The target was Pleckstrin homology domain-containing family F member 2: MVDRLVHSEVNSRRVVNVEQCFGKGSMTLNTYGRVLVGEGILVKMCRKKPKQRQFFLFNDILVYGNIVISKKRYNKQRVIPLDSVTLEDLLDEGTLKNGWVIKTPSKSFAVYAATATEKKEWMLHIKRCVDVIKSKEDSKEVQLAPVWVPDNVATKCMCCKRKEFNLVSRRHHCRACGDVVCGGCSTHSLKIDTVNKNNPVRVCDKCFDSKTRPKNTNSDGKTAKENKEEGSDSSDDEVELDKPISKPTFYNG

The starting binder was a 121-residue nanobody: QVQLVESGGGMVQPGGSLRLSCAASGFTVGDHNMHWVRRAPGKGPEWVSTIKAIDGSTSYADSVEGRFTISRDNAKNTLYLQMNSLKPEDTALYYCAKRGFPPGDWNRFYWGQGTQVTVSS

Computed backbone of the complex, before any changes:
Amino acid sequence: MVDRLVHSEVNSRRVVNVEQCFGKGSMTLNTYGRVLVGEGILVKMCRKKPKQRQFFLFNDILVYGNIVISKKRYNKQRVIPLDSVTLEDLLDEGTLKNGWVIKTPSKSFAVYAATATEKKEWMLHIKRCVDVIKSKEDSKEVQLAPVWVPDNVATKCMCCKRKEFNLVSRRHHCRACGDVVCGGCSTHSLKIDTVNKNNPVRVCDKCFDSKTRPKNTNSDGKTAKENKEEGSDSSDDEVELDKPISKPTFYNG
Amino acid sequence: QVQLVESGGGMVQPGGSLRLSCAASGFTVGDHNMHWVRRAPGKGPEWVSTIKAIDGSTSYADSVEGRFTISRDNAKNTLYLQMNSLKPEDTALYYCAKRGFPPGDWNRFYWGQGTQVTVSS
């Protein structure tokens, strides 16, 4: 089901729209093979009180953030890899109903849906995404993947075989073949959609020559330098919403 | 940090057996699909075997099916490859591998340094 949406134009537009709603400084969401499975508002238990958060379920990650302008602007993005997520049911207790725990290795938290049906739908779709990850057929891809050479194995540039690495002559990785190379042998970048759909990535000169010679077009020049700003703010500045939570959307597959 | 450390390789005569180990850290082996991949001299990587996280089901390349057995011990966080009836064609550097974590590393695999298996008379 999710596989039918992979690489679809409709899915690509949905993922780009979510990325734009979070804006600059947030993690890139539009990457190879990512599918938006569903979205909606859940009540998340926070230290001070339960608060509404916008959630986006992808086939590989669960993303949530604070609502600045519903359906248009979110901030304080949080990204949870699904491959280590488990779900724990919660019994209804007083005013806290239709809840479950999203458990991760780093942090676990309770969420609450507006209805029992919506709780079941969220838990089902999250579980399906996790199960797809845990049952994925990787045999072809693992054979084709570049071998990633650890930094501590390579003391010399693997391209020129002459440059020794030290505090001045630093190690770099070719994103096409995985080799550890010096700066002098990795003077170019290529756009490799399977690695980074938005920005060119560092490649060794051998890979650059093999992929771009005798090409007449450059794929560089779309890179914007990003100043990273860590969002460690508390949740005190968001508005508590009293309105009924709108029905979540889960996309066809 | 994800680390994978293979061990248990060595020299063995045709028909012999070896058991390879892959000690993992930075993640729980039972939560992820785990693979054995080998690289023979002068050849590219060849997938050998997989154990799936969902149900522990296993699969093998045709060249090793019936002779090799993948398994895991979640308490020791270790992946194994039992290799029986070894042939000269099994001579290779053997790696365990795991797909990278989403979101940034999903299109890549983590590998160990490998352990050498040499089958010769």

The site centred on the target's partly helical stretch from Asp131 to Trp148, which offered charged side chains (Glu137, Asp138, Glu141) followed by nonpolar ones (Val142, Ala145, Trp148). All three of the nanobody's binding loops, CDR1 to CDR3, met this stretch, as did part of its framework. CDR3 also reached the target's Ile61, Asp83 and Thr194. Numbering is sequential along each chain and follows no antibody scheme. None of these binders was made or tested; all structures and outcomes were computed.

The first trial combined H32L in CDR1 with R108L in CDR3. His32 had rested against the target's Asp83, and Arg108 against its Trp148. The variant was predicted to lose much of its affinity, and no reliable binding arrangement emerged. Leucine may have been a poor neighbour for the acidic Asp83, though either substitution could have been responsible.

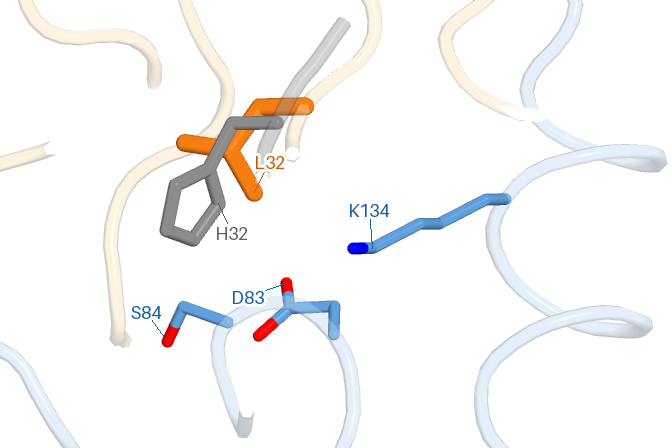
H32L near target Asp83, Ser84 and Lys134, with the old side chain gray, the new one orange and target residues blue. The close-ups each come from a single predicted structure, whose polar contacts are dashed; the description keeps to bonds found in a majority of the models.

Trial 2 paired H35Y in CDR1 with R99M in CDR3. His35 had touched the target's Asp138, while Arg99 formed salt bridges to both Asp138 and Glu141. The computed verdict was severe impairment, with no dependable model of the complex. Methionine cannot form those salt bridges, and the larger tyrosine may have crowded the same acidic patch.

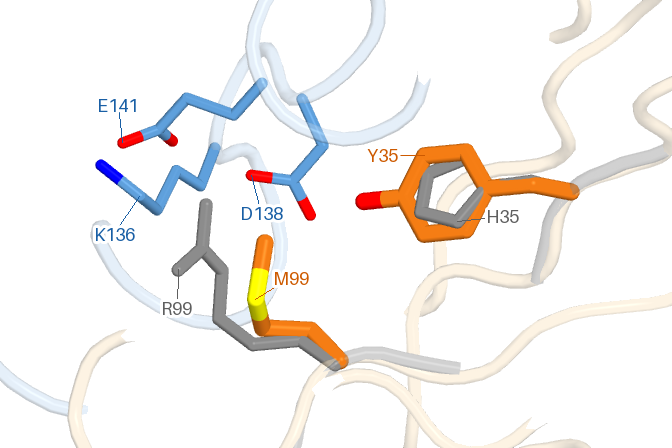
R99M and H35Y, overlaid on the earlier complex, with target Lys136, Asp138 and Glu141.

Trial 3 made two CDR3 substitutions, N107Y and F109N. Asn107 had hydrogen-bonded to the backbone of the target's Thr194, and Phe109 had lain across its Asp138, Glu141, Val142 and Ala145. The binder ranked far below the starting design in predicted binding and could not be placed with confidence. A small, polar asparagine probably could not cover the surface that the ring had occupied.

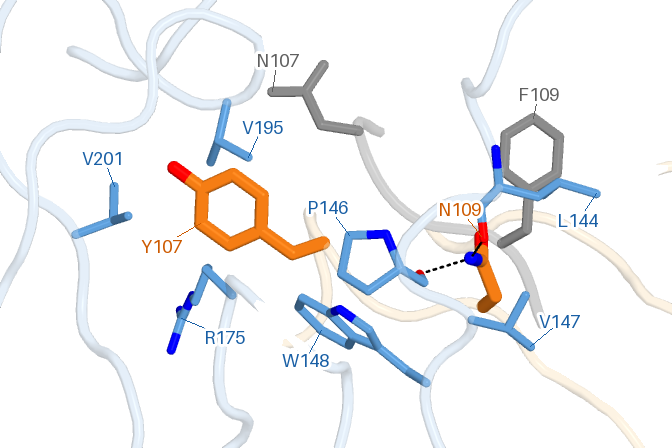
F109N and N107Y, with target residues including Pro146, Trp148 and Val195.

Trial 4 introduced A53V in CDR2 and P103G in CDR3. Ala53 had sat against the target's Lys134, their backbones hydrogen-bonded, and Pro103 had touched its Met27. Predicted affinity fell sharply, and the binding geometry was uncertain. Branched valine may have been too bulky for so close an approach, or glycine may have loosened the loop.

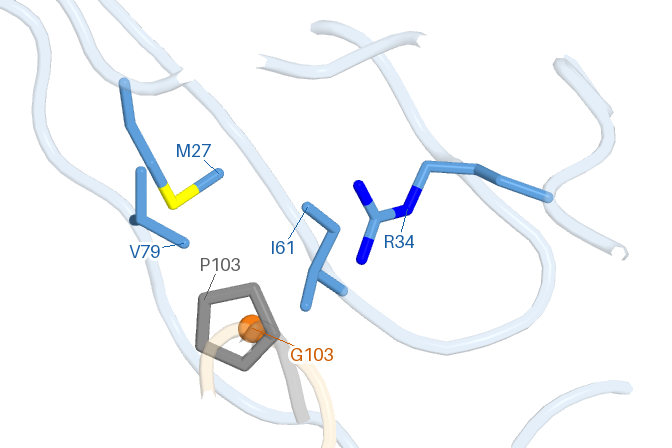
P103G, overlaid on the earlier complex, with target Met27, Arg34, Ile61 and Val79.

Trial 5 tried N33R in CDR1 with F101Y in CDR3. Asn33 had hydrogen-bonded to the target's backbone at Ile133 and Lys136, and Phe101 had leaned on its Asp83. The prediction was a large impairment, without a convincing complex. Arginine was plausibly too long to reproduce asparagine's short-range bonds, although the effect of tyrosine's added hydroxyl was not separated out.

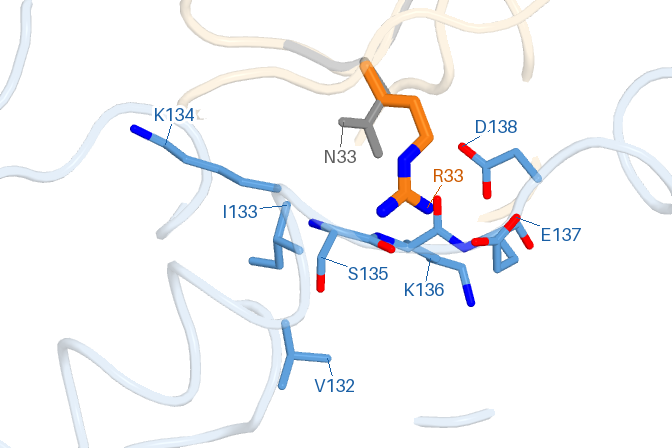
N33R, overlaid on the earlier complex, with the target stretch from Val132 to Asp138.

Trial 6 replaced two CDR3 glycines through G100E and G104P. Neither had made consistent contact with the target. The variant ranked above the starting design in predicted binding and became the parent sequence, the base for further substitutions.

Glu100 still made no lasting contact, and Pro104 only grazed the target's Thr31. Elsewhere, however, hydrogen bonds appeared from the binder's Asp105 backbone to the target's Asn196, and from the binder's Asn107 and Trp111 to the target's backbone at Glu141 and Pro146. The binder's Arg99 stopped pressing against target Lys136. Replacing flexible glycines may have steadied a useful loop shape, but neither substitution could be credited alone.

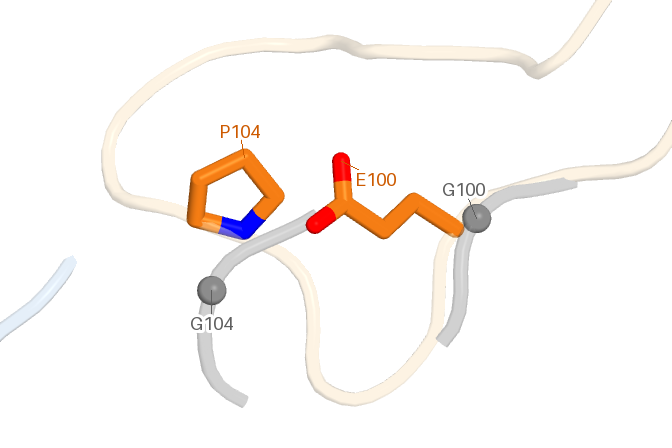
G104P and G100E, with no target residue close enough to be drawn.

Trial 7 applied W106Q and R108I to CDR3. Trp106 had nestled against the target's Trp148, Arg175 and Val195, and Arg108 had also touched Trp148. The variant was predicted to bind far more weakly than the parent sequence, and its position was unresolved. Losing the large tryptophan ring may have left this version of the loop poorly supported.

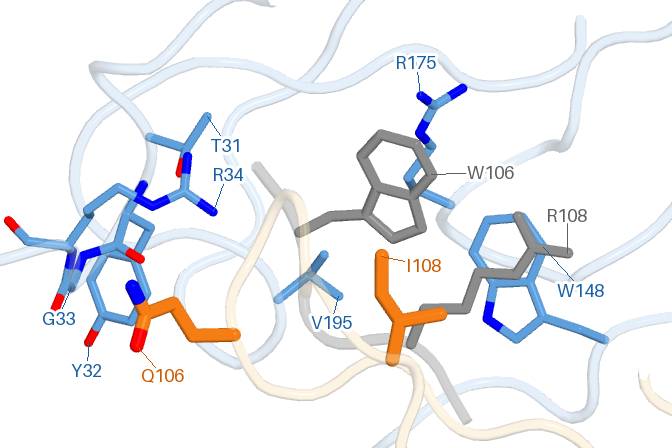
W106Q and R108I, overlaid on the earlier complex, with target residues including Trp148, Arg175 and Val195.

Trial 8 repeated W106Q and R108I and added P103H. In the parent sequence, Pro103 lay against the target's Asp60, while Trp106 and Arg108 shared its Trp148. The computed verdict was a large improvement, and all three substitutions were carried into the new parent sequence.

Ile108 fitted against the target's Trp148 and Val195, a nonpolar surface that plausibly suited it, and Gln106 met target Asn196. The binder's Asp105 gained a hydrogen bond to Asn196, and its Asn107 gained one to the target's Thr194 backbone, plus contact with Glu141. Only P103H distinguished this variant from the previous one, so it made the difference in this background. Yet His103 merely brushed Asp60, which did not explain the reversal. Removing proline's backbone constraint may have let the neighbouring residues settle.

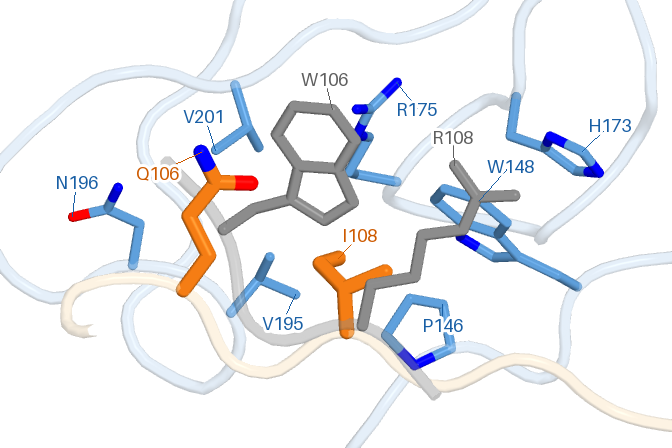
W106Q and R108I, with target residues including Trp148, Arg175, Val195 and Asn196.

Trial 9 combined R99L and F109R. Arg99 had paired with the target's Asp138 and Glu141, and Phe109 had covered those residues along with Val142 and Ala145. In predicted binding, the variant fell far below the parent sequence, and no trustworthy arrangement was found. The likely problem was a double mismatch, with a nonpolar group facing acids and a charge facing a partly nonpolar surface.

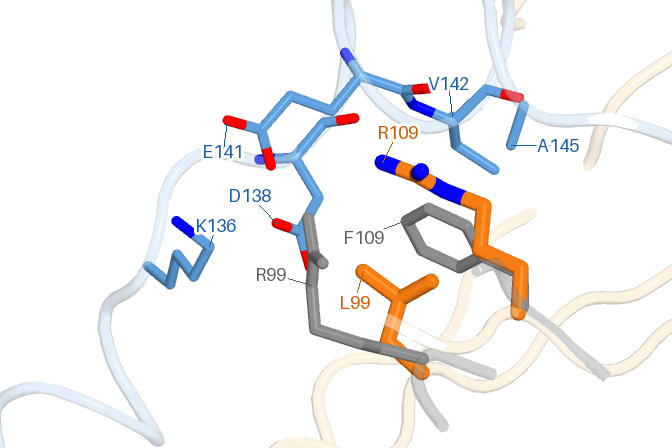
F109R and R99L, overlaid on the earlier complex, with target Asp138, Glu141, Val142 and Ala145.

Trial 10 changed every loop, with D31W, K52N and I108F. Asp31 had skimmed the target's Asp83 and Lys134, Lys52 had bonded to its Ser135 backbone and formed a salt bridge with Glu137, and Ile108 had contacted its Trp148 and Val195. A large loss of affinity was predicted, with no well-defined complex. Asparagine could not keep the salt bridge, and either new ring might have caused crowding.

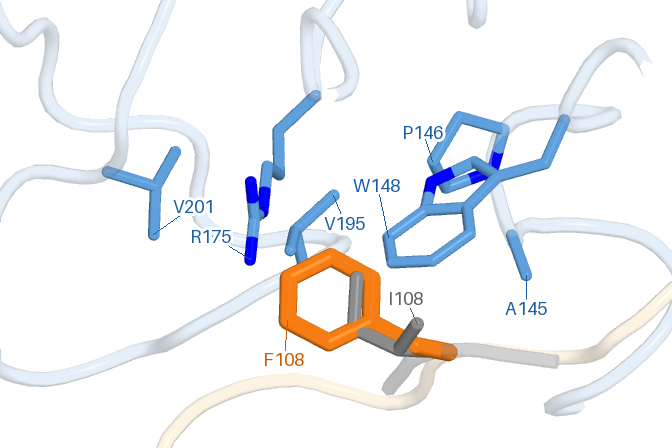
I108F, overlaid on the earlier complex, with target residues including Trp148, Arg175 and Val195.

Trial 11 joined F101L to two reversions, H103P and I108R. Phe101 had rested on the target's Asp83 and Ile133, His103 had brushed its Asp60, and Ile108 had bridged its Trp148 and Val195. The modelled result was severe impairment.

Leu101 only grazed the target's Pro81 and Asp83, and Pro103 its Asp60. Arg108 kept contact with target Trp148 but lay near the positive Arg175. The binder's His35 gained contact with target Val142, yet both His35 and Asp105 lost hydrogen bonds, and Phe109 lost contact with target Asp138. Looser packing and charge repulsion probably both contributed.

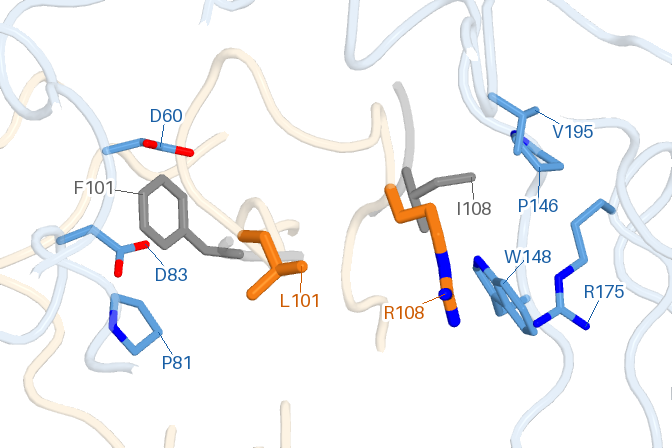
I108R and F101L, with target residues including Pro81, Asp83, Trp148 and Arg175.

Trial 12 tested F101W with F109N. Phe101 had touched the target's Asp83 and Ile133, and Phe109 its surface from Asp138 to Ala145. The variant was expected to rank far below the parent sequence and had no reliable placement. This echoed the earlier F109N result, although oversized tryptophan could also have been responsible.

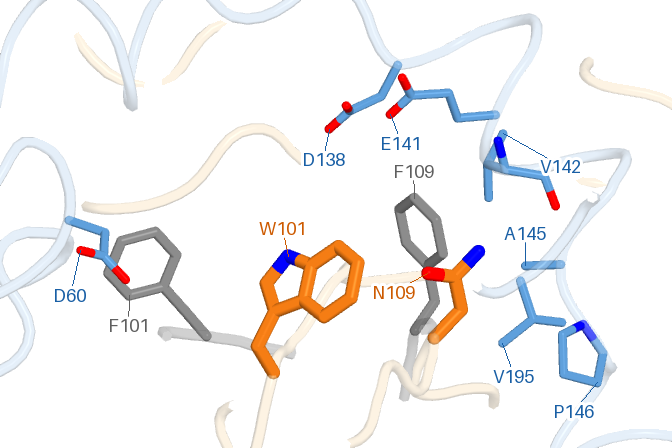
F101W and F109N, overlaid on the earlier complex, with target residues including Asp60, Glu141 and Val142.

Trial 13 paired G30R in CDR1 with I108R. Gly30 had no regular target contact, whereas Ile108 lay on the target's Trp148 and Val195. The variant was predicted to lose affinity. Arg30 found no steady partner, Arg108 lost isoleucine's packing and sat near target Arg175, and the binder's Asp105 lost its hydrogen bond to target Asn196. These changes pointed to position 108 as the likelier cause, without isolating it.

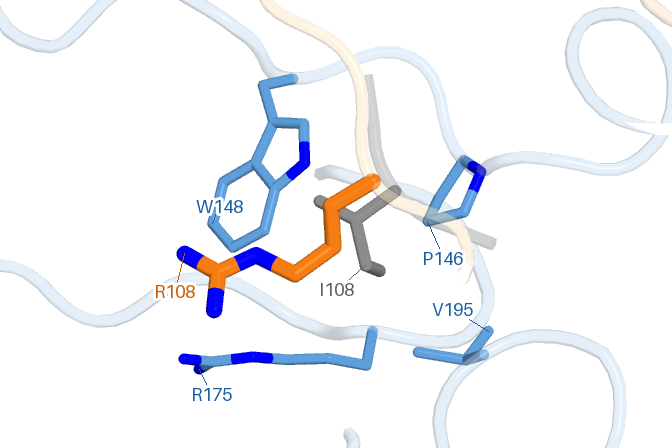
I108R, with target Pro146, Trp148, Arg175 and Val195.

Trial 14 introduced R99K, F101R and F109L. Arg99 had bridged the target's Asp138 and Glu141, Phe101 had met its Asp83 and Ile133, and Phe109 had covered its surface around Val142. The predicted verdict was a large impairment.

The binder shifted, and its Asn33 traded hydrogen bonds to the target's Ile133 and Lys136 backbone for one to Lys134. Arg101 formed a salt bridge with target Asp83 but approached the like-charged Lys197. Lys99 made only glancing contacts, and Leu109 retained just the target's Val142 and Ala145. Keeping charge at 99 and nonpolar character at 109 apparently did not suffice in this combination.

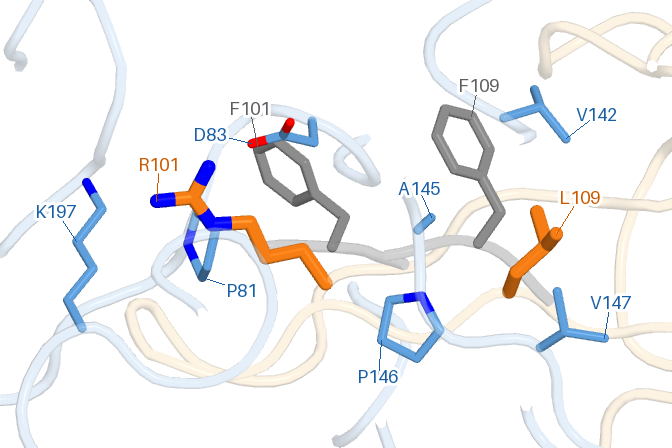
F109L and F101R, with target residues including Asp83, Val142, Ala145 and Lys197.

Trial 15 combined I54W in CDR2 with A97F and Y110K in CDR3. Ile54 had fitted against the target's Asp131, Lys134 and Ser135, with a backbone hydrogen bond to Lys134. Ala97 and Tyr110 had lightly touched target Val142 and Trp148, respectively. Predicted binding ranked far below that of the parent sequence, and the complex was ill-defined. There may have been too little room for the new rings.

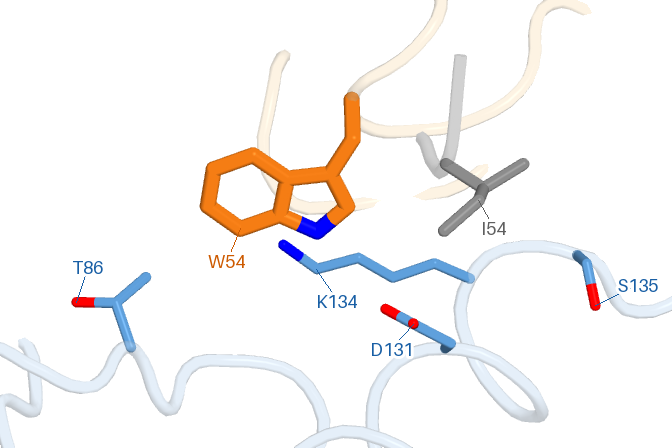
I54W, overlaid on the earlier complex, with target Thr86, Asp131, Lys134 and Ser135.

Trial 16 made D31Y and A53Y. Asp31 had skimmed the target's Asp83 and Lys134, and Ala53 had sat directly against that lysine. Computed affinity dropped steeply, with no credible bound arrangement. As with valine earlier, a larger side chain at 53 may have pushed CDR2 away, though neither trial changed that position alone.

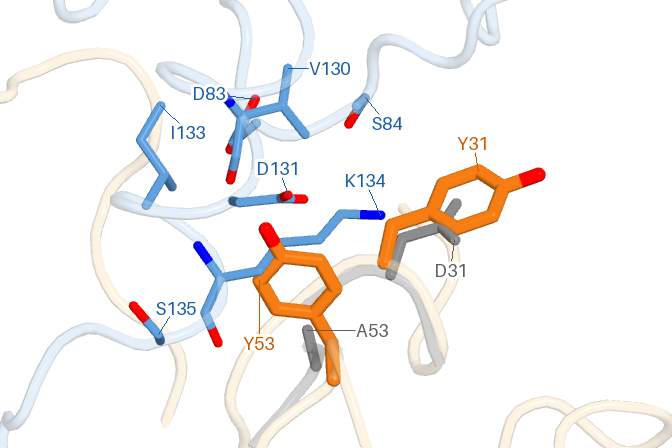
A53Y and D31Y, overlaid on the earlier complex, with target residues including Asp83, Asp131 and Lys134.

Trial 17 brought together A53K, I54V and F101L. Ala53 and Ile54 had both contacted the target's Lys134, and Phe101 its Asp83 and Ile133. The prediction was again severe impairment, leaving the binder's position uncertain. Lysine may have crowded or repelled Lys134, while the two smaller side chains offered less surface for packing.

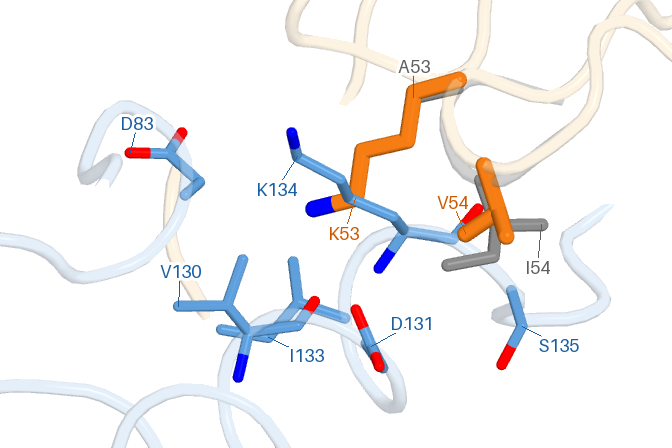
I54V and A53K, overlaid on the earlier complex, with target residues including Asp131, Lys134 and Ser135.

The best design overall came from trial 8. It carried G100E, P103H, G104P, W106Q and R108I, all in CDR3, and was predicted to bind far better than the starting nanobody.

Its sequence was: QVQLVESGGGMVQPGGSLRLSCAASGFTVGDHNMHWVRRAPGKGPEWVSTIKAIDGSTSYADSVEGRFTISRDNAKNTLYLQMNSLKPEDTALYYCAKREFPHPDQNIFYWGQGTQVTVSS

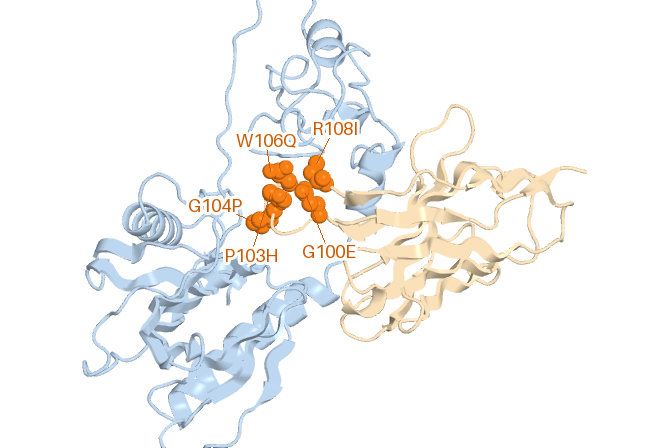
The whole final complex, with the target pale blue, the binder pale orange and side chains that differ from the start as orange spheres.

Taken together, the predictions favored a binder that matched both halves of the target's central stretch. On the polar half, the binder's Lys52 paired with target Glu137 and its Arg99 with target Asp138 and Glu141, supported by hydrogen bonds from the binder's Asn33 and His35. The binder's small Ala53 and aliphatic Ile54 fitted against target Lys134. On the nonpolar half, the binder's Phe109 and framework Val37, Trp47 and Trp111 surrounded target Val142, while its Phe101 reached across to target Asp83 and Ile133.

Within CDR3, the predictions favored Glu100 and Pro104 together over glycines, with Pro104 finally lying against the target's Thr31, Gly33, Arg34 and Asp60, and the binder's Asp105 and Asn107 supplying hydrogen bonds. They also favored Gln106 and a nonpolar Ile108 facing target Trp148 and Val195, provided His103 replaced proline. They disfavored combinations that removed the salt bridges, replaced Phe101 or Phe109, enlarged positions 53 or 54, or returned a positive charge to 108 beside target Arg175. Because substitutions came in groups, these preferences were better supported for the combinations than for any single residue.